# Fitting a nanobody to TonB

Covering a protein surface poses a chemical problem: burying nonpolar side chains is favorable, but polar groups stripped of water need new partners. The site considered here mixes both kinds of group across helix, strands and loops. It belongs to the energy transducer TonB from Bacteroidales, and the binder is a nanobody. All structures and binding changes below are computed, with none measured at the bench.

Target sequence: MPALMKWLSTNLKYPEEAAKNDVQGRVVVKFIVDKDGSVRDATVVKGVDKELDKEAIRLVMSMPKWVPAKVNEQVVASYFNLPVTFKITAPENESTTTKQ

Starting nanobody: QVQLVESGGGSVQPGGSLRLSCVVSGYSVSDLYIGWFRQVPGKGLEWVSGIWWAQDFTYYADSVKGRFTISQDNAKNTVYLQMNSLKPEDTAMYYCAAVDYDEGEGEIQDYWGKGTQVTVSS

The predicted pose of the binder on its target:
């Protein structure tokens, strides 16, 4: 499992109302990685639910700094589409489970 | 170190097809997110398609959906982009990129190939 996928799952905050209503799915967020490695202009391009979509944007905007793309020895801005998966895992409320 | 090498670009008439290859070394493609990006000179990179191998998930930009297919051959450590029904606006330099998170440095790292040119004659 790539460490990025682990970071996303660990830092995702499942919206309380969506969890109560068993709302699940995969939200796709488009964003820009700017020349300084910062993330900006996060927008949902494939949504599931208002609450999940809001959390997906928050999560993307909270990502650590990226090492920016280099093309022909020059740093460039890039556009990226990231799937954010919302799946309710029975029955581990609030607990962090060590995976092997 | 992760290294990516693209190939399969070329010139084709509108409506034609090309298959791009991205050979990855220094890491297994199954452990990475691999994406195809394209760039017209003077503009930023546009995301085209990506594969999250560990989650068995592929996704496409709307501009290429239904025309392009991303796939991988784990035995060859290679990711492919099958491009059908090509249009003049698909003309660009195409790059494959791999993304990983460096927990030690707290940074997301990108690895990029040198690109392969796709030209669709209008």
């Amino acid at each position: 499992m790539p460490a990025l996928m682990k970071w996303l799952s660990t830092n995702l905050k499942y919206p309380e109302e969506a969890a109560k209503n068993d709302v699940q799915g995969r939200v796709v967020v488009k964003f820009i990685v700017d020349k300084d490695g910062s993330v900006r202009d996060a927008t949902v391009v494939k949504g599931v639910d208002k609450e999940l979509d809001k959390e997906a944007i928050r999560l993307v905007m909270s990502m650590p700094k990226w090492v920016p793309a280099k093309v022909n020895e020059q740093v460039v801005a890039s556009y990226f589409n990231l799937p954010v998966t919302f799946k309710i895992t029975a029955p581990e409320n609030e607990s962090t489970t060590t995976k092997q | 170190q992760v290294q990516l090498v693209e190939s399969g670009g070329g010139s084709v008439q509108p409506g034609g097809s090309l298959r791009l290859s991205c050979v990855v070394s220094g890491y297994s493609v199954s452990d990475l997110y691999i994406g195809w990006f394209r760039q017209v000179p003077g503009k930023g990179l546009e995301w085209v398609s990506g594969i999250w191998w560990a989650q068995d998930f592929t996704y496409y930009a709307d501009s290429v959906k239904g025309r392009f297919t991303i796939s991988q051959d784990n035995a060859k450590n290679t990711v492919y982009l099958q491009m059908n029904s090509l249009k003049p606006e698909d003309t660009a330099m195409y790059y494959c990129a791999a993304v990983d998170y460096d927990e030690g440095e707290g940074e997301i790292q990108d690895y990029w190939g040198k690109g392969t040119q796709v030209t669709v004659s209008s």

Numbering runs sequentially along each chain rather than following an antibody scheme. Substitutions always refer to the nanobody, and each design is compared with the parent sequence, the best so far. The starting nanobody has no reliably predicted placement on TonB.

## Positions across the three CDR loops

F57→L/Y101→F, spanning CDR2 and CDR3, ranks lower. It removes an aromatic ring and a hydroxyl, but with neither design docked reliably, the loss cannot be traced to either substitution.

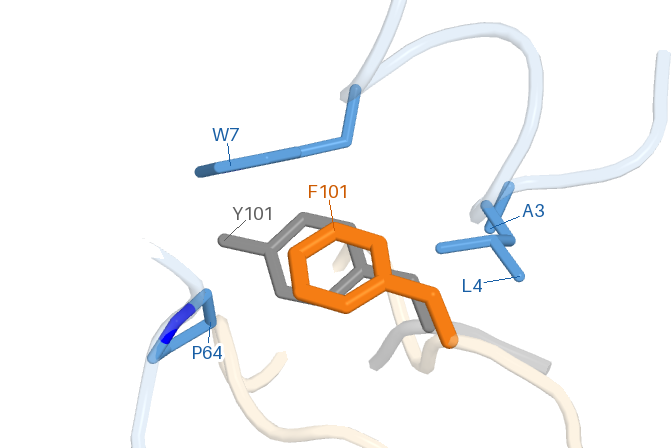
Y101→F beside TonB's A3, L4, W7 and P64, with the old side chain gray, the new one orange and target residues blue. Here and below, any dashes link polar atoms that lie close in one sampled model; only those that persist from model to model count as bonds in the text.

With F57→I alone, predicted binding is essentially unchanged. A branched aliphatic group replaces the ring, and the placement stays uncertain.

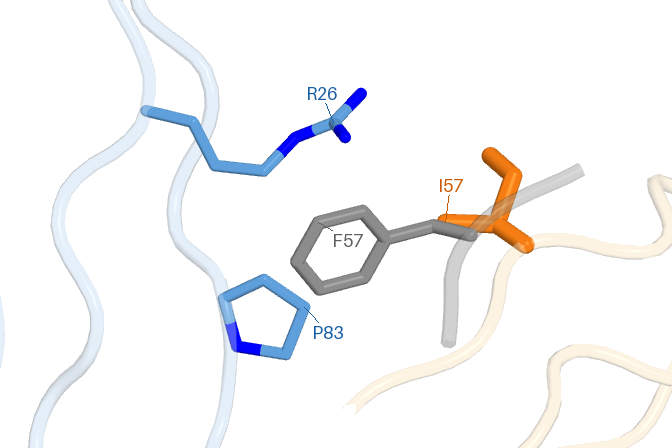
F57→I with TonB's R26 and P83.

D31→Y/F57→D also ranks about level with the parent sequence. CDR1 trades a charge for a ring and CDR2 does the reverse. Their effects could be small or could cancel.

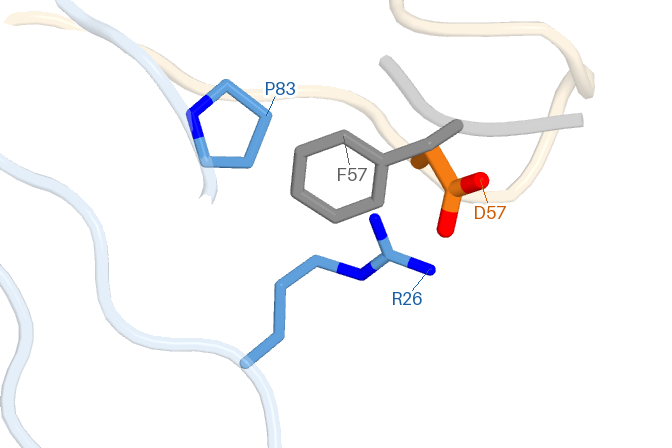
F57→D with TonB's R26 and P83.

I108→V, in CDR3, is disfavored by the calculation. The side chain loses just one carbon, and no dependable contacts explain the result.

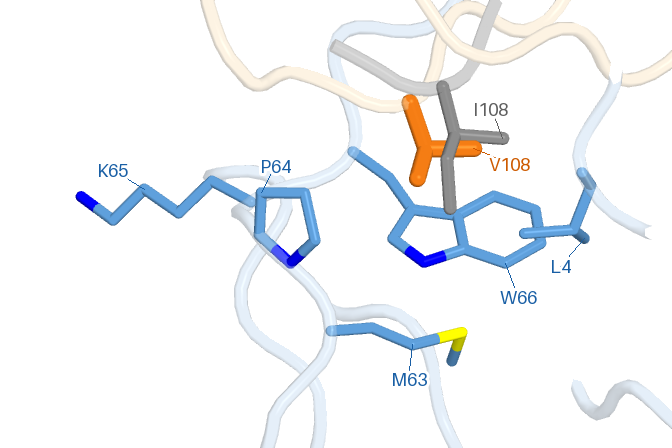
I108→V with TonB's L4 and M63 through W66.

Predicted affinity also falls with I108→P. Proline removes the backbone NH and restricts the loop, either of which might matter, though the docking remains unresolved.

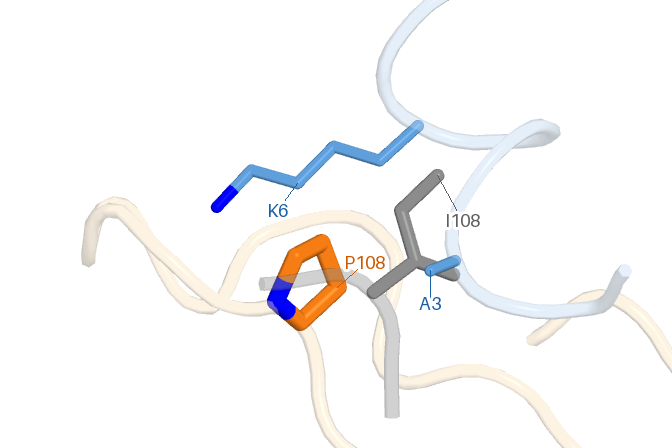
I108→P near TonB's A3 and K6, with the old binder laid onto the new pose.

Y33→N/Y59→F ranks lower. CDR1 loses a ring and CDR2 a hydroxyl, and their contributions cannot be separated.

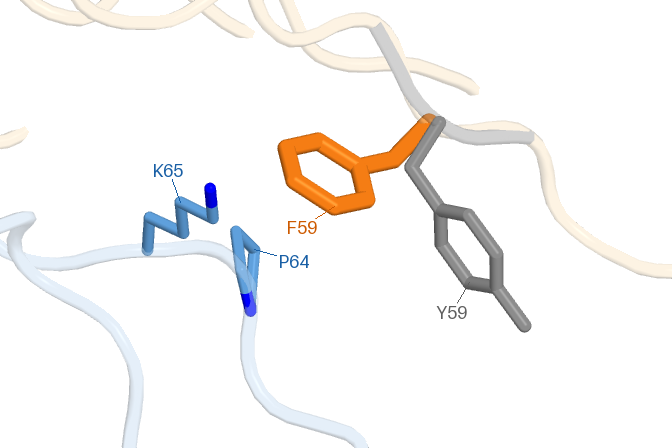
Y59→F near TonB's P64 and K65, with the old binder superposed on the new pose.

Y33→D reduces predicted binding by itself. Both designs that put a small polar residue here fare worse, which suggests a use for the ring, although neither yields a trustworthy complex.

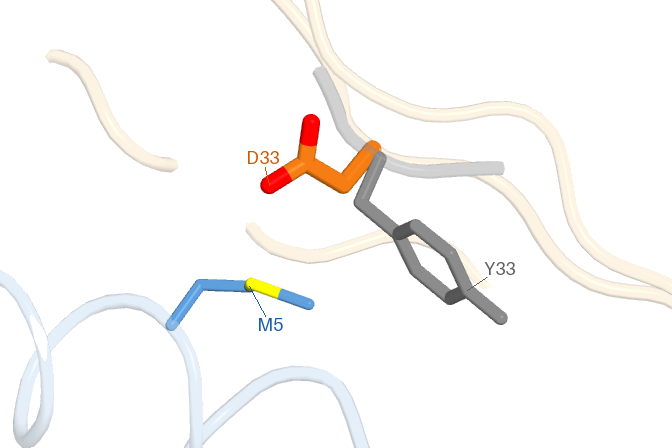
Y33→D near TonB's M5, with the old binder overlaid on the new pose.

The calculation disfavors I108→W. The placement is still uncertain, but extra nonpolar bulk appears to be no substitute for isoleucine's shape.

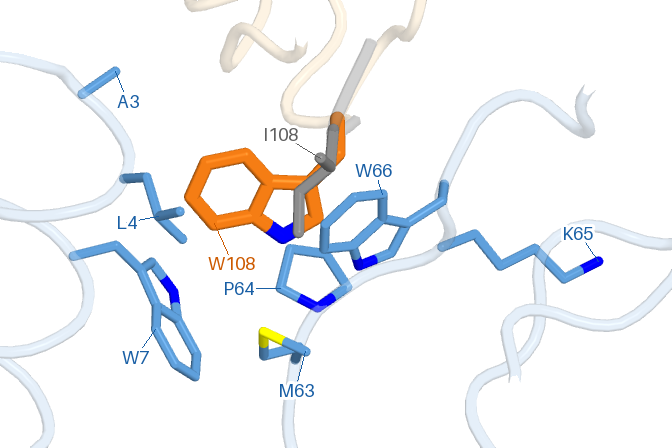
I108→W with TonB's A3, L4, W7 and M63 through W66.

I108→E ranks lower too, again without reliable contacts. Isoleucine outranks smaller, rigid, larger and charged replacements, implying a fairly specific fit.

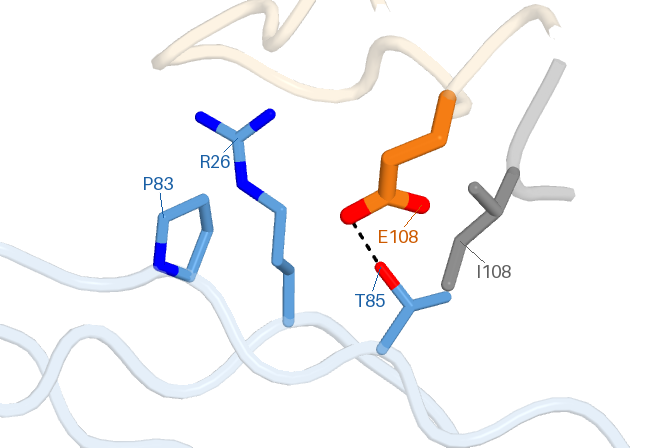
I108→E near TonB's R26, P83 and T85, with the old binder laid onto the new pose.

With Y101→N, predicted affinity falls. The small amide may offer too little surface compared with tyrosine, but no settled pose confirms this. The starting sequence remains the parent.

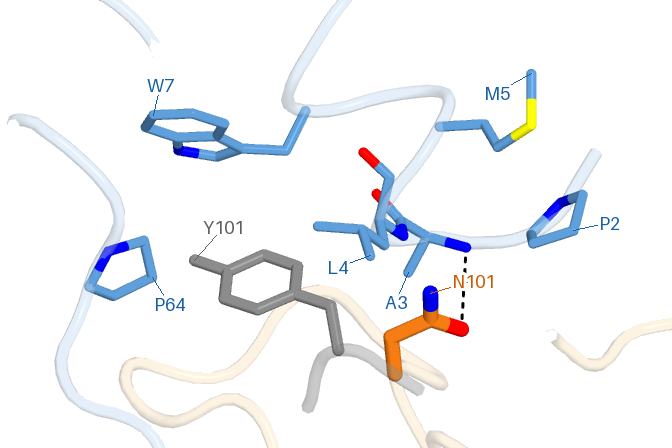
Y101→N with TonB's P2 through M5, W7 and P64.

## The base of CDR3

V99→Y improves predicted binding. The nanobody now has a credible placement, with Y99 lying against TonB's W66 and F80. Tyrosine reaches farther than valine and offers a flat face, which plausibly suits this aromatic patch. This design becomes the parent sequence.

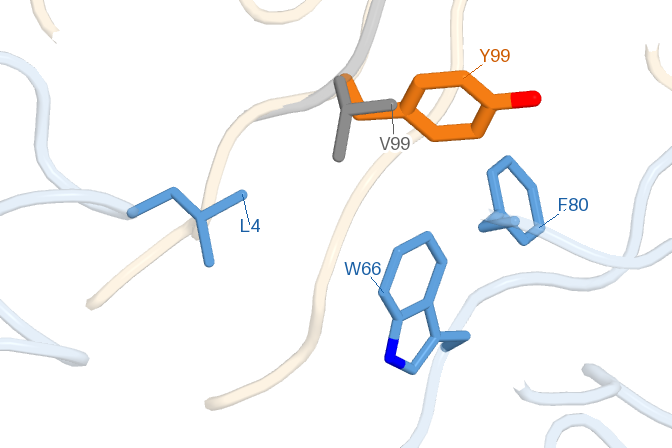
V99→Y with TonB's L4, W66 and F80.

E107→Y/D110→T ranks far higher. Both old carboxylates rest against TonB's nonpolar V67. Y107 keeps that contact, while T110 meets the target's W66 and hydrogen-bonds to the V67 backbone. The nanobody's E103 also gains contact with TonB's A3.

Removing charge from a nonpolar surface probably lowers the cost of shedding water, and threonine supplies a hydroxyl for the backbone. Neither substitution is tested alone, so the credit belongs to the pair. Both are carried forward.

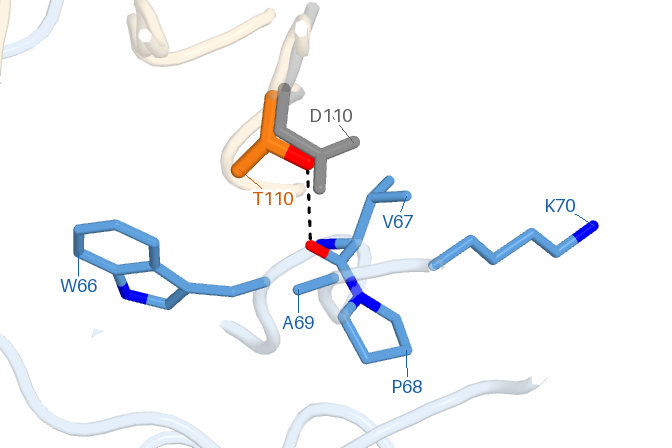
D110→T with TonB's W66 through K70.

## Along the CDR3 loop

G104→D leaves predicted binding about the same. Neither residue makes a lasting contact with TonB, so the added charge probably stays in water. The parent sequence is retained.

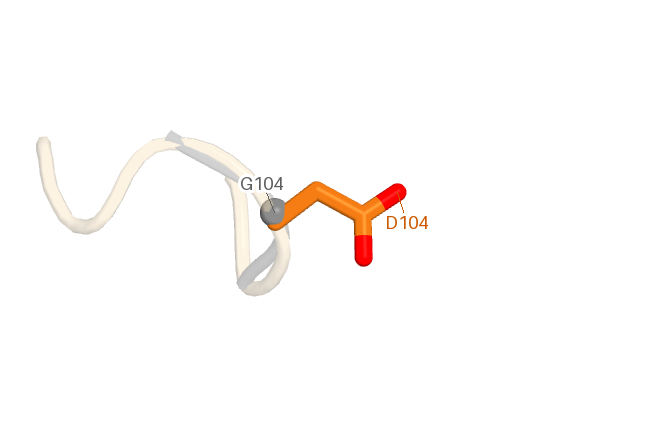
G104→D, with no target residue close enough to be drawn.

D100→V/T110→Y is strongly disfavored by the calculation. In the parent sequence, D100 touches TonB's A3 and hydrogen-bonds to the backbone of A3 and L4, while T110 bonds to the target's V67 backbone. The new design has no dependable placement. Valine's side chain cannot form hydrogen bonds and tyrosine may be too long to replace threonine, but either or both could be responsible.

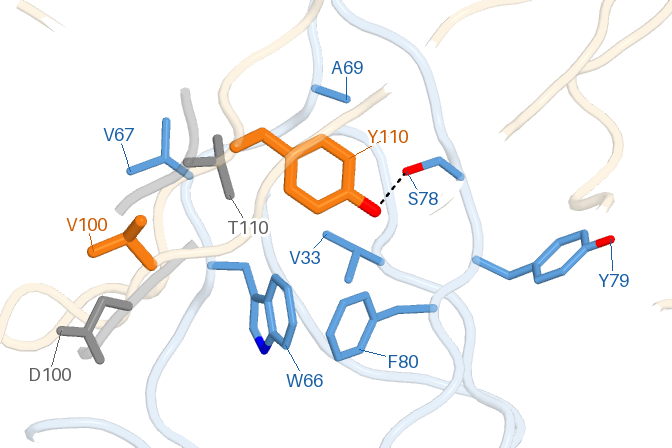
D100→V/T110→Y with TonB's V33, W66, V67, A69, S78, Y79 and F80.

Predicted affinity falls sharply with Y107→P. Where tyrosine touches TonB's V67, proline also reaches K65 and W66, yet CDR2 rearranges. The nanobody's W53 gains the target's M5, its A54 leaves P2, and its Q55 loses hydrogen bonds to R26 and T85. Proline's constrained backbone may shift the whole binder, so a wider local contact need not mean a better interface.

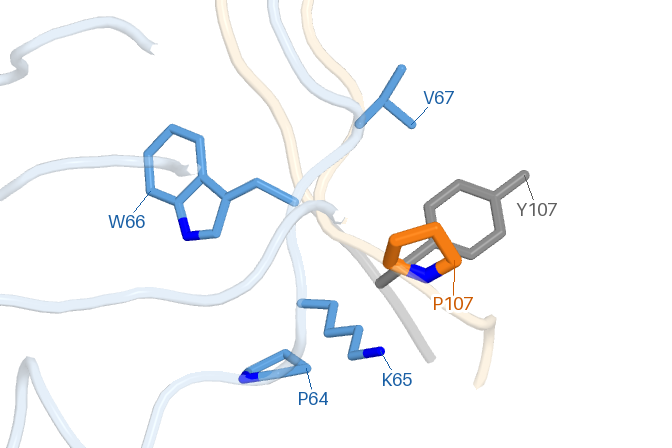
Y107→P with TonB's P64 through V67.

E103→T/T110→I ranks lower. E103 contacts TonB's A3 and forms a salt bridge with its K6, whereas T103 only grazes A3. I110 keeps the target's W66 and adds F80, but gives up the hydrogen bond to V67. The extra nonpolar contact apparently fails to repay the polar losses, whose separate costs are unknown.

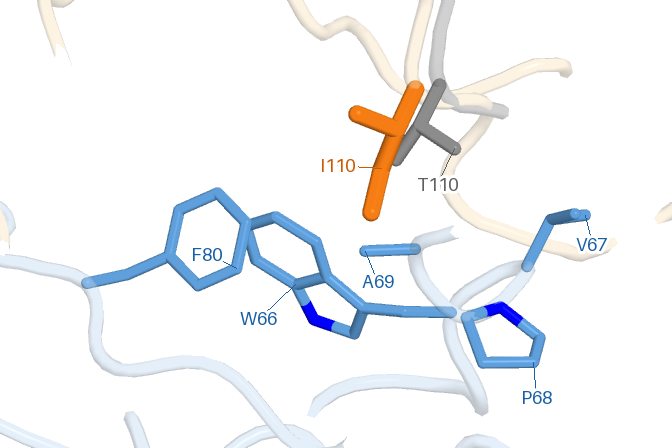
T110→I with TonB's W66 through A69 and F80.

G106→N/T110→S makes little difference to predicted binding and is not kept. Either residue at 106 only brushes TonB's P64. S110 preserves the hydrogen bond to the target's V67 but loses W66, and the nanobody's E103 leaves A3. This suggests that a small hydroxyl-bearing side chain matters more at 110 than threonine's methyl group, although the accompanying substitution leaves some doubt.

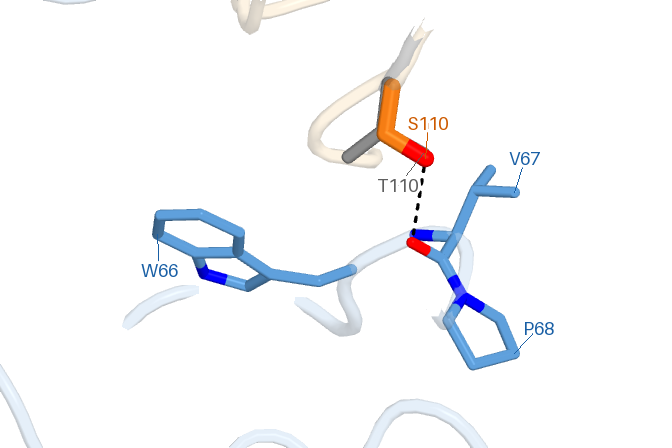
T110→S with TonB's W66, V67 and P68.

D100→K reduces predicted binding. Aspartate's hydrogen bonds to TonB's A3 and L4 disappear, and lysine finds no steady partner. CDR2 shifts too: W53 meets the target's P2 and M5, while A54 loses P2 and Q55 loses its bonds to R26 and T85.

TonB's A3 and L4 begin a helix, where backbone NH groups lack partners within the helix. A carboxylate can cap them, which neither lysine nor valine can do. This likely explains the result and also fits the earlier design containing V100.

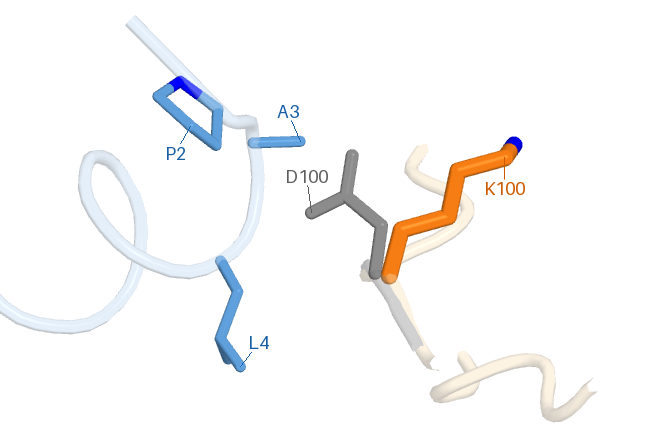
D100→K with TonB's P2, A3 and L4.

## CDR2 and the target's strand

W52→I is strongly favored by the calculation. Tryptophan spreads across TonB's N81, L82 and P83, while isoleucine touches only P83. Elsewhere, the nanobody's A54 leaves the target's P2, Q55 loses its bond to T85, and F57 leaves V28.

The gains appear in CDR1, where D31 hydrogen-bonds to the backbone of TonB's M1 and Y33 settles against P2 and M5. The bulky indole may have been holding CDR1 away from the helix, so a smaller side chain could let the surfaces close. The substitution is kept.

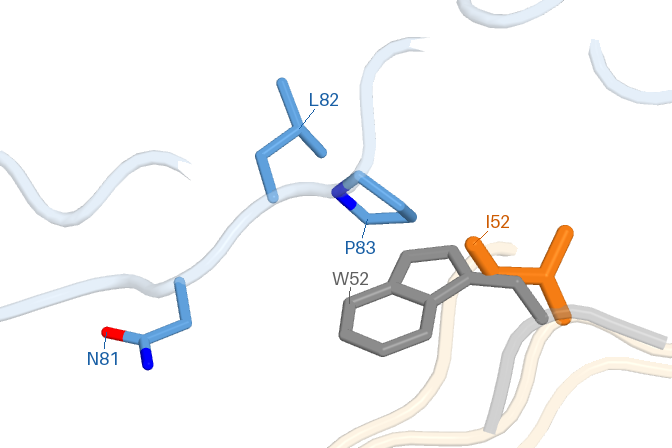
W52→I with TonB's N81, L82 and P83.

## The assembled interface

The best design combines W52→I/V99→Y/E107→Y/D110→T. It ranks far above the starting nanobody, and its interface is predicted with confidence.

Final nanobody: QVQLVESGGGSVQPGGSLRLSCVVSGYSVSDLYIGWFRQVPGKGLEWVSGIIWAQDFTYYADSVKGRFTISQDNAKNTVYLQMNSLKPEDTAMYYCAAYDYDEGEGYIQTYWGKGTQVTVSS

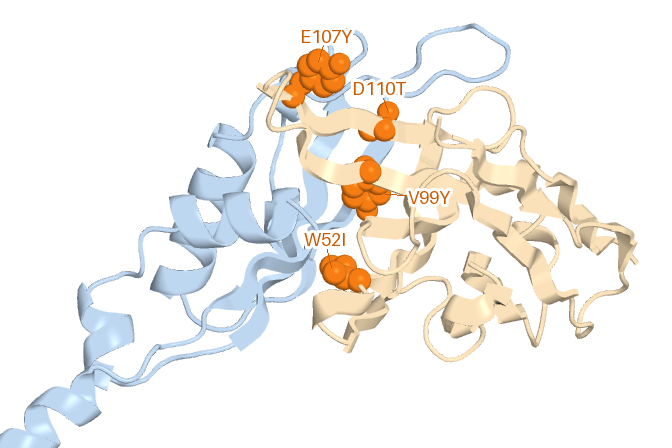
The whole final complex, with TonB pale blue, the nanobody pale orange and side chains that differ from the start as orange spheres.

At TonB's N-terminal helix, the predictions favor a hydrogen-bond acceptor flanked by aromatic rings. The nanobody's D100 bonds to the A3 and L4 backbone, its Y33 covers the target's P2, L4, M5 and L82, and its Y101 covers A3, L4, W7 and P64.

Around TonB's W66, V67 and F80, they favor an aromatic residue at binder position 99 and tyrosine at 107 paired with a small hydroxyl-bearing residue at 110. Isoleucine suits 108, where it fits against the target's P64 and W66 and pairs backbone to backbone with K65 and V67.

Along the strand, they favor a compact nonpolar residue at 52, beside TonB's P83. The modelled framework contributes as well, with F37, W47 and W112 surrounding the target's F80 and L45 making backbone bonds to A77 and Y79.

The predictions argue against proline at binder positions 107 and 108, lysine at 100, small polar replacements for Y33 and Y101, tryptophan at 52, and keeping both carboxylates beside TonB's V67. They favor side chains that fit the nonpolar patches while leaving the target's backbone with hydrogen-bond partners.